A glutamate at the edge of a cluster of valines marked this site, placing a negative charge beside a hydrophobic patch on a surface built mostly of beta strands. The target was a cupin type-2 domain-containing protein from Hyphomonadaceae, and the binder was a nanobody. Every structure and outcome described here was computed, and no binding was measured.

Target sequence: MTTILQSEVFMNSPVEEATDLGGGIRRTLLGYDDKILMAKVWFEAEAVGAVHTHPHSQVTYVVSGQFAAEVGGQTQLLGEGGCFFVPSMAPHGVVCVEPGILIDVFSPAREDFLAVEE

Starting nanobody, numbered sequentially rather than by an antibody scheme: QVQLVESGGGVVQPGRSLRLSCAASGSKSVKLTIGWYRQAPGKQRELVASIPILEQEINYADSVKGRFTISRDNSKNTMYLQMNSLKPEDTAVYYCYADVLYNNELGYDERDDYWGQGTQVTVSS

Structure prediction before any mutation:
Amino acid sequence: MTTILQSEVFMNSPVEEATDLGGGIRRTLLGYDDKILMAKVWFEAEAVGAVHTHPHSQVTYVVSGQFAAEVGGQTQLLGEGGCFFVPSMAPHGVVCVEPGILIDVFSPAREDFLAVEE
Amino acid sequence: QVQLVESGGGVVQPGRSLRLSCAASGSKSVKLTIGWYRQAPGKQRELVASIPILEQEINYADSVKGRFTISRDNSKNTMYLQMNSLKPEDTAVYYCYADVLYNNELGYDERDDYWGQGTQVTVSS
């Protein structure tokens, strides 16, 4: 199979096109190919991204709001401009303290985000 | 900065039920674990039930499993303890508890325990 999944090189991702993940969380995919994927994620107050693991390396940037982020059993509060790094398979999760937006970047791409689910 | 207020205690007969409520208020912070403890006369305070919100594995003391259920309503900033099939051994002061993460006045993260004032539950004939 040689089909390459790739985003457009320029995009706008308005919130009304975001996928509702439930629990006060919406997500849209931004730029990606098989080697990297960026997602924009909106959180309502108190929404929880439960602790989980995955083989993809992840960096997360707080665009706005305030989050308690847990990585590898350590927890910190992060506001606008805060970041965290998730090594492969490290347990991690977030709880939204003040409504806001995270940018998640994965390498390689999260193939599960690219699958058609409807 | 966080205030926890319990309600719903009282005197009941064995086998009956009570529902405790804990309303939280105060400055912004995140409650990483919420729960209930109890202290019977002459005994040490003991865990009854807790919710670690990031791990989401609810913990119950062995003595209450199957009889008590902890829950929360985020829209009301309130948590609950449903206590069914009450026994005389459940007689105690019940305390609402939160493990809270916040930024202190120096800009560092701090993590502190907050407790309510307690509500009395008495189970007797």

In the starting model, Leu54 in the binder's CDR2 lay against target Glu70, Gly93, Val94 and Val95, and its backbone hydrogen-bonded to that of target Val51. On either side, binder Ile53 rested on target Val95 and binder Glu55 sat near target Glu70. In CDR3, Leu101 covered target Gln76 and Leu77, while Asp109 hydrogen-bonded to the backbone of that same leucine. In CDR1, Lys28 formed a salt bridge with target Glu98, Val30 met target Ala68 and Val97, and Leu32 touched target Thr75. Framework Asn74 leaned on target Glu46. This design was the initial running best.

The first variant combined three binder replacements, Leu54 to Lys, Glu55 to Gln and Asp109 to Leu, and the modelled interface deteriorated sharply. The nanobody could no longer be placed reliably, so no new contacts could be read. Lysine brought a charge to a largely hydrophobic spot, and leucine at 109 had no side-chain group for hydrogen bonding, but the effects could not be separated.

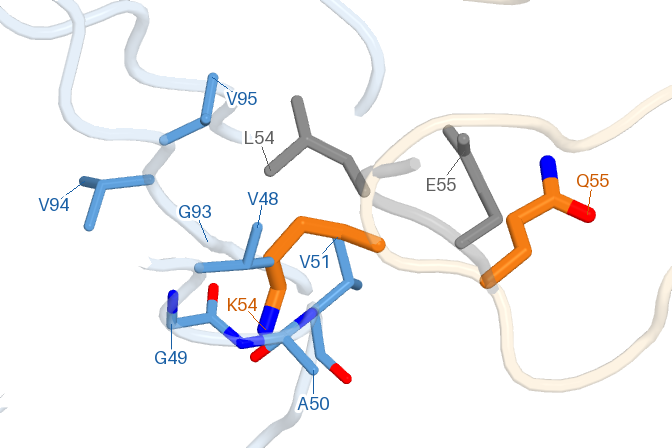
Leu54 to Lys and Glu55 to Gln, laid onto the earlier pose, with old side chains in gray, new ones in orange and target residues, including Val51, Val94 and Val95, in blue. These views use one predicted model apiece and draw its polar contacts as dashes; the text follows the consensus of the predictions, so the two can differ.

With Leu54 to Met, Tyr102 to Glu and Asp109 to Glu, the modelled interface deteriorated. No dependable binding arrangement emerged. Methionine kept position 54 hydrophobic and glutamate kept 109 acidic, though both changed shape, while Tyr102 had only brushed target Leu77. Any of the replacements could have been responsible.

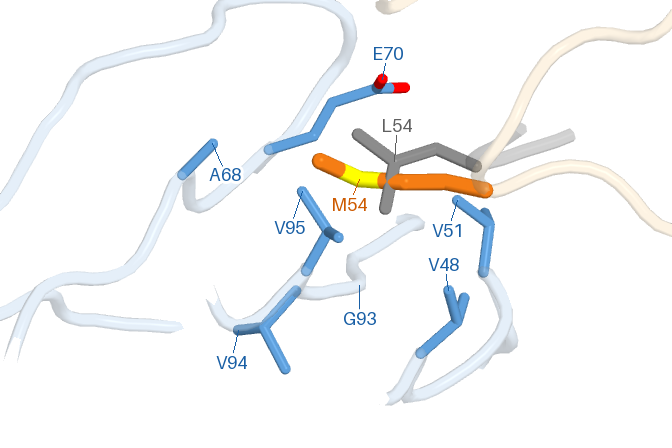
Leu54 to Met among target Val51, Glu70, Gly93, Val94 and Val95.

Leu101 to Tyr, made alone, caused a large deterioration in the modelled interface. The leucine had fitted against target Gln76 and Leu77, whereas the tyrosine variant had no well-defined position on the target. A longer, rigid aromatic side chain may not have suited that space.

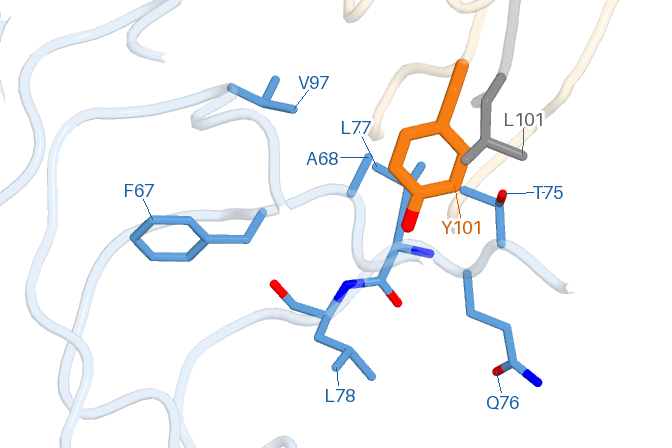
Leu101 to Tyr, overlaid on the earlier pose, near target Thr75, Gln76 and Leu77.

The modelled interface also deteriorated severely with Leu54 to Val. The placement of the whole binder became uncertain. Valine is hydrophobic, but it is shorter than leucine and branches next to the backbone, so it probably could not cover target Gly93, Val94 and Val95 in the same way.

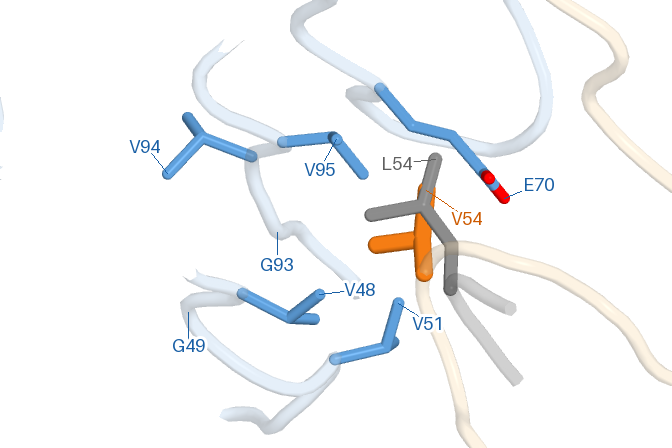
Leu54 to Val beside target Val51, Gly93, Val94 and Val95.

Lys28 to Tyr, Leu54 to Trp and Tyr102 to Ile together made the modelled interface deteriorate greatly. No convincing complex was predicted. The variant removed the charge that had paired with target Glu98 and put a very bulky ring where leucine had met the target's valines. Either was a plausible cause, though neither was isolated.

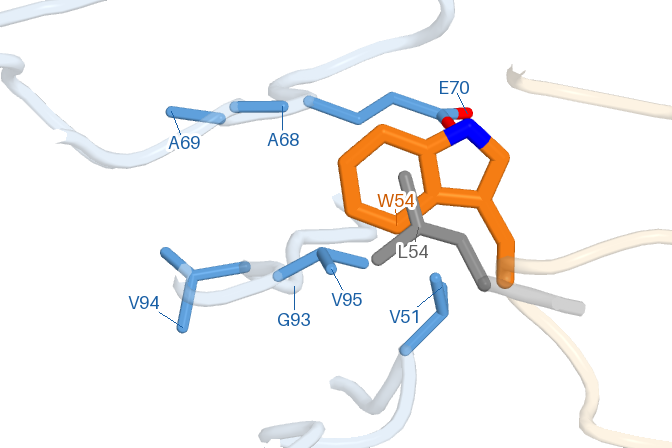
Leu54 to Trp with target Val51, Ala68, Glu70 and Val95.

After Leu54 to Asp, the modelled interface deteriorated steeply. The leucine's contacts gave way to an unresolved binding mode. Aspartate offered little nonpolar surface to the target's valines and brought a negative charge near target Glu70, so both poor packing and repulsion may have contributed.

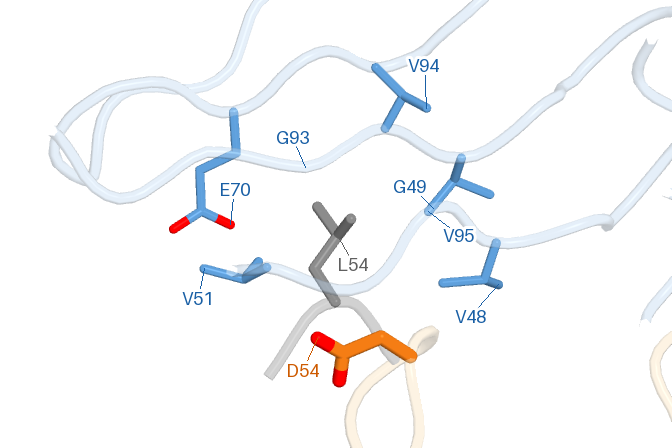
Leu54 to Asp near target Glu70, Gly93, Val94 and Val95.

A variant carrying Glu55 to Lys, Leu101 to Tyr and Asp109 to Leu showed a deterioration of the modelled interface. It too lacked a reliable placement, although the loss was smaller than with Leu101 to Tyr alone. A positive charge near target Glu70 might have offset some of the damage, but there were no contacts to confirm this, and position 109 had also changed.

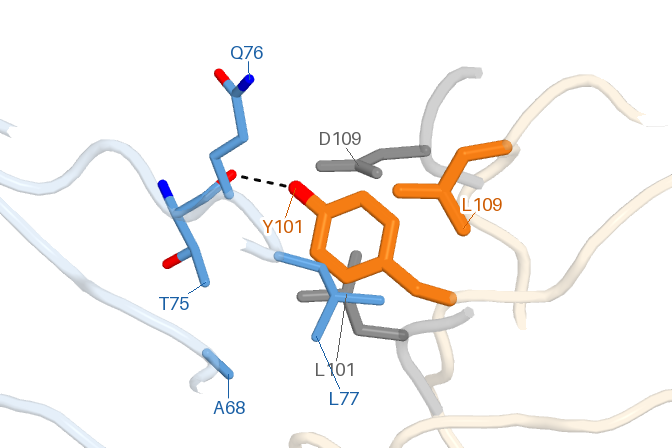
Leu101 to Tyr and Asp109 to Leu beside target Ala68, Thr75, Gln76 and Leu77.

Combining Leu54 to Ala, Leu101 to Ile and Tyr102 to Phe led the modelled interface to deteriorate heavily. The prediction did not settle on a complex. Alanine removed most of the side chain that had lain on target Val94 and Val95, a likely cost given the valine result, though the altered branching at 101 could also have mattered.

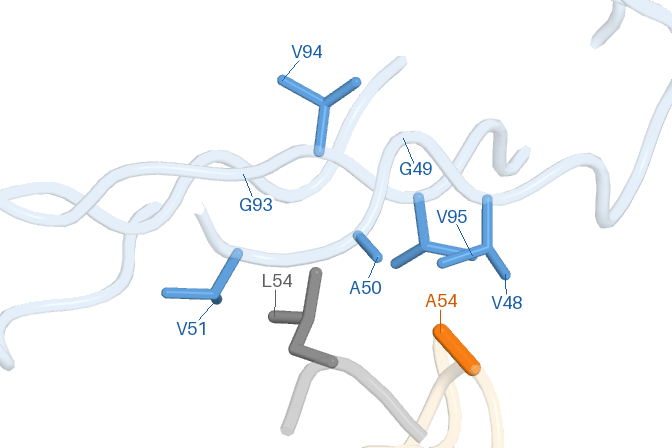
Leu54 to Ala, superimposed on the earlier pose, with target Val51, Gly93, Val94 and Val95.

The modelled interface deteriorated sharply under Ser29 to Trp, Ile53 to Ser and Tyr102 to Ile. The new contacts could not be trusted. Ser29 had made no lasting contact, whereas Ile53 had rested on target Val95, which a small polar serine would be expected to cover poorly. The other replacements could not be ruled out.

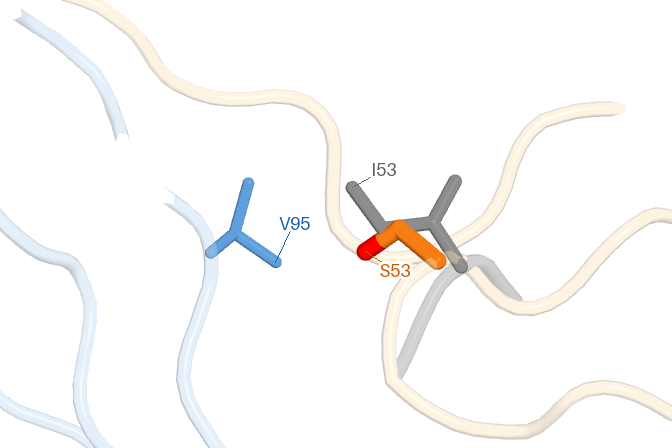
Ile53 to Ser next to target Val95.

On its own, Leu101 to Asn produced a severe deterioration of the modelled interface. The binder lost its defined position. Asparagine is close to leucine in size but polar, which suggested that the contact with target Gln76 and Leu77 depended on a nonpolar surface.

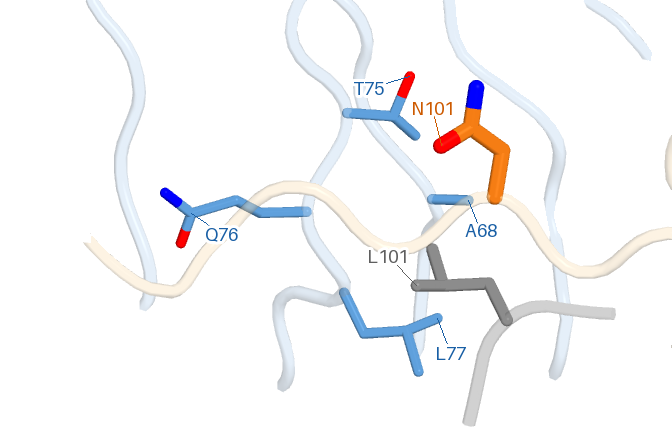
Leu101 to Asn, laid onto the earlier pose, near target Thr75, Gln76 and Leu77.

Pro52 to Asp left the modelled interface essentially unchanged. Neither residue at this CDR2 position made a persistent contact with the target, although binder Glu55 now lay against target Val51. The replacement was not kept, and the starting design remained the running best.

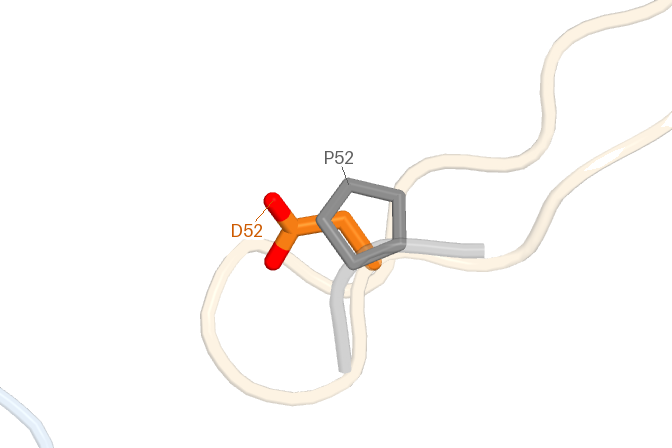
Pro52 to Asp, with no target residue close enough to be drawn.

With Ile53 to Phe, the modelled interface deteriorated greatly. The contact with target Val95 was replaced by no clear arrangement at all. Since phenylalanine is also hydrophobic, the size or shape of the isoleucine probably mattered, whether for meeting the target or for supporting the loop.

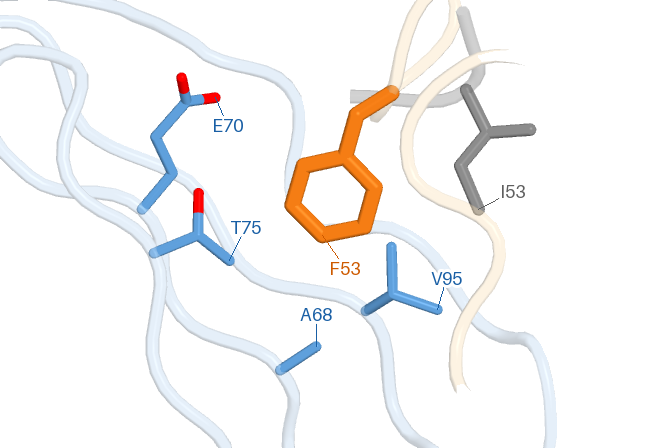
Ile53 to Phe among target Ala68, Glu70, Thr75 and Val95.

Leu101 to Gln brought another large deterioration in the modelled interface. Again the nanobody could not be placed with confidence. A longer, more flexible amide did not substitute for leucine either, supporting the inference that the surface at target Gln76 and Leu77 favored an aliphatic partner here.

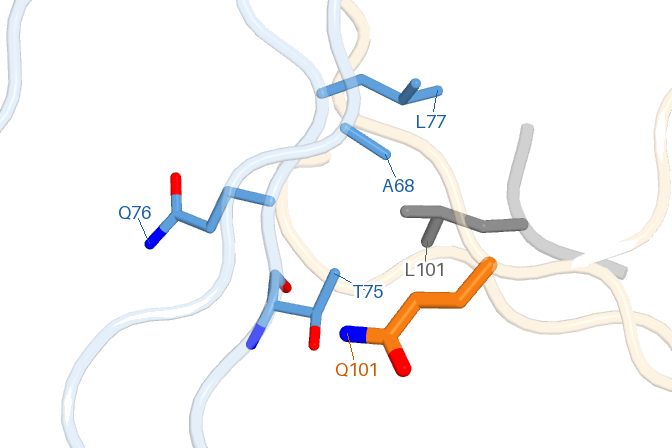
Leu101 to Gln, overlaid on the earlier pose, beside target Ala68, Gln76 and Leu77.

With Val30 to Ala, the modelled interface improved. Valine had pressed on target Ala68 and Val97, while alanine only grazed those residues and target Leu77 and Val95. Elsewhere, binder framework Arg72 gained a salt bridge with target Glu46. The smaller side chain may have let the nanobody settle differently, since lighter local contact did not itself explain the gain. This variant became the running best.

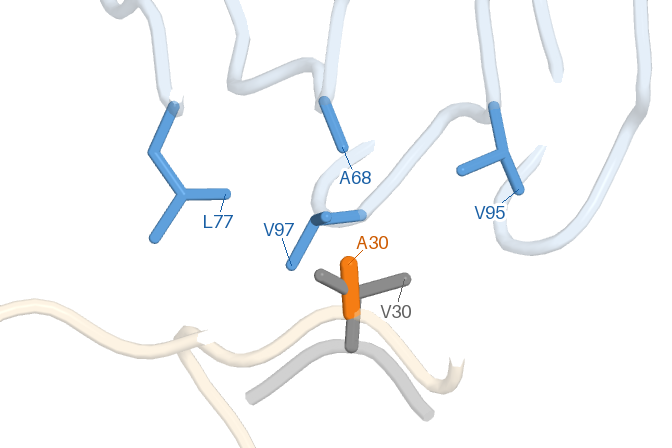
Val30 to Ala facing target Ala68, Leu77, Val95 and Val97.

Glu55 to Arg, Asn103 to Tyr and Asp109 to Asn were added to that design, and the modelled interface improved again. Where Glu55 had put like charges together, Arg55 formed a salt bridge with target Glu70 and lay along target Val51. Asn103 had scarcely reached target Leu77, but Tyr103 packed against it and hydrogen-bonded to its backbone. Asn109 kept the aspartate's hydrogen bond to that backbone and added packing on target Gln76 and Leu77. Charge pairing and fuller coverage of the strand were both plausible contributors, with no single replacement isolated. All three were carried forward.

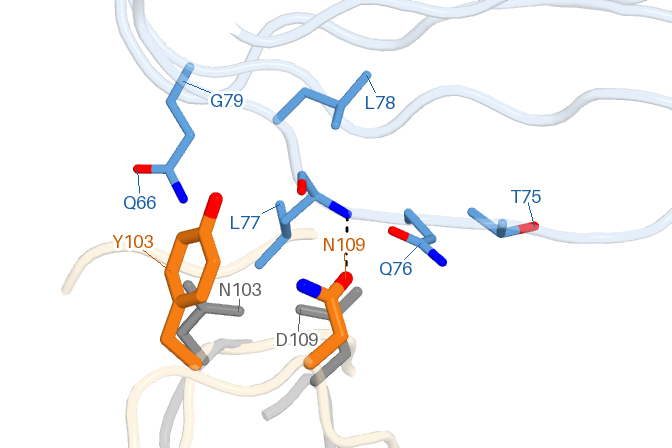
Asp109 to Asn and Asn103 to Tyr around target Gln66, Gln76 and Leu77.

Against this new running best, Lys28 to Arg, Ile53 to Glu and Asn109 to Val made the modelled interface deteriorate severely. No trustworthy complex remained. Arginine preserved the charge facing target Glu98, but glutamate put an acid where isoleucine had met target Val95, and valine lacked an amide to offer the backbone of target Leu77. The latter two seemed likelier causes on chemical grounds alone.

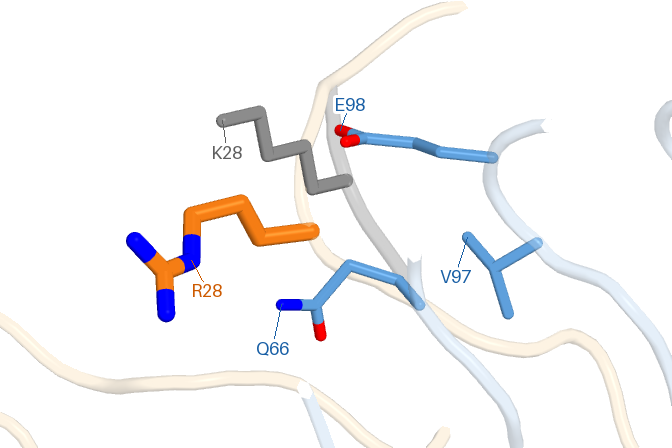
Lys28 to Arg near target Gln66, Val97 and Glu98.

The modelled interface held about level after Ser29 to Thr. Both side chains made only glancing contact with target Val97, so the added methyl group apparently found little to do. Serine was retained.

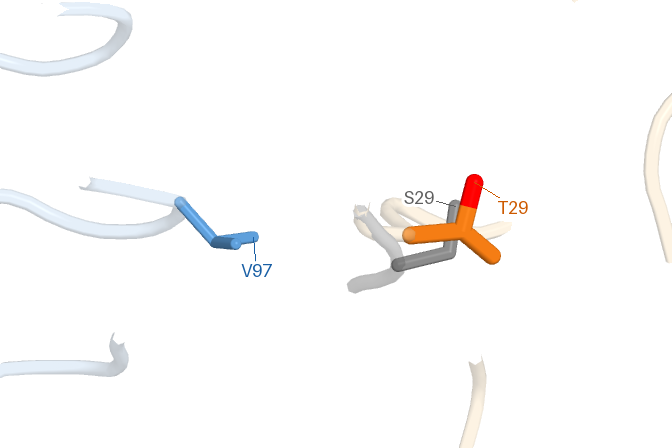
Ser29 to Thr beside target Val97.

Pro52 to Asp was then tried on the current running best, and this time the modelled interface improved. Position 52 still had no stable contact with the target, but binder Gln56 gained packing against target Ala50. The effect was probably indirect, perhaps a shift in CDR2 that paid off only alongside the replacements accepted since the earlier attempt. The contacts did not establish the mechanism. Asp52 was kept.

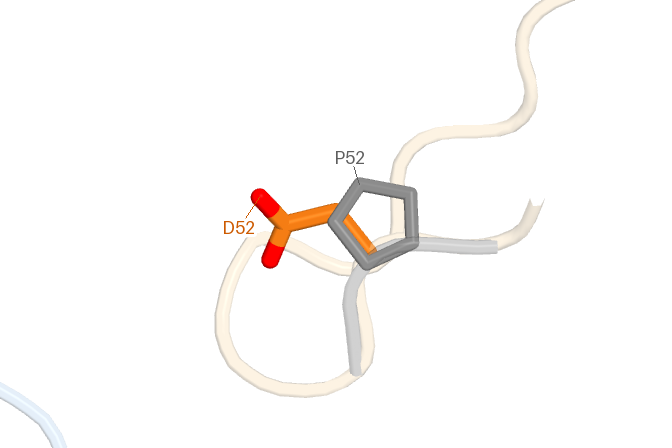
Pro52 to Asp in the binder, with no target residue near enough to show.

That variant was the overall best, carrying Val30 to Ala, Pro52 to Asp, Glu55 to Arg, Asn103 to Tyr and Asp109 to Asn. Its modelled interface had improved greatly over the start, although it was predicted with only moderate confidence.

Final sequence: QVQLVESGGGVVQPGRSLRLSCAASGSKSAKLTIGWYRQAPGKQRELVASIDILRQEINYADSVKGRFTISRDNSKNTMYLQMNSLKPEDTAVYYCYADVLYYNELGYNERDDYWGQGTQVTVSS

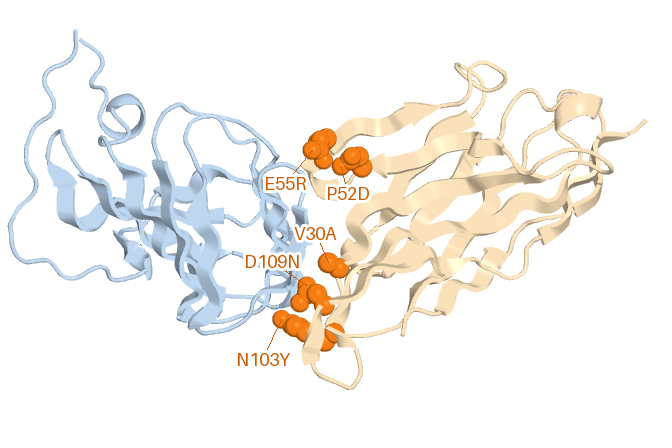
The whole final complex, with the target in pale blue, the binder in pale orange and the side chains that differ from the start as orange spheres.

Taken together, the predictions favored a closely fitted aliphatic core: binder Ile53 on target Val95, binder Leu54 across target Gly93 to Val95 with its backbone bonded to target Val51, and binder Leu101 along target Thr75 to Leu77. Every variant that altered one of these positions deteriorated. The clearest things to avoid, each tested alone, were phenylalanine at 53, valine or aspartate at 54, and tyrosine, asparagine or glutamine at 101.

Around that core, the predictions favored a small side chain at binder position 30 and, once the other replacements were present, aspartate at 52. They also favored, as a set, arginine at 55 opposite target Glu70, with tyrosine at 103 and asparagine at 109 packing on target Leu77 and hydrogen-bonding to its backbone. In the final model, those two CDR3 residues also hydrogen-bonded to target Gln66 and Gln76, respectively. The best predicted fit came from leaving the aliphatic core intact while matching charge and hydrogen bonds at its edges.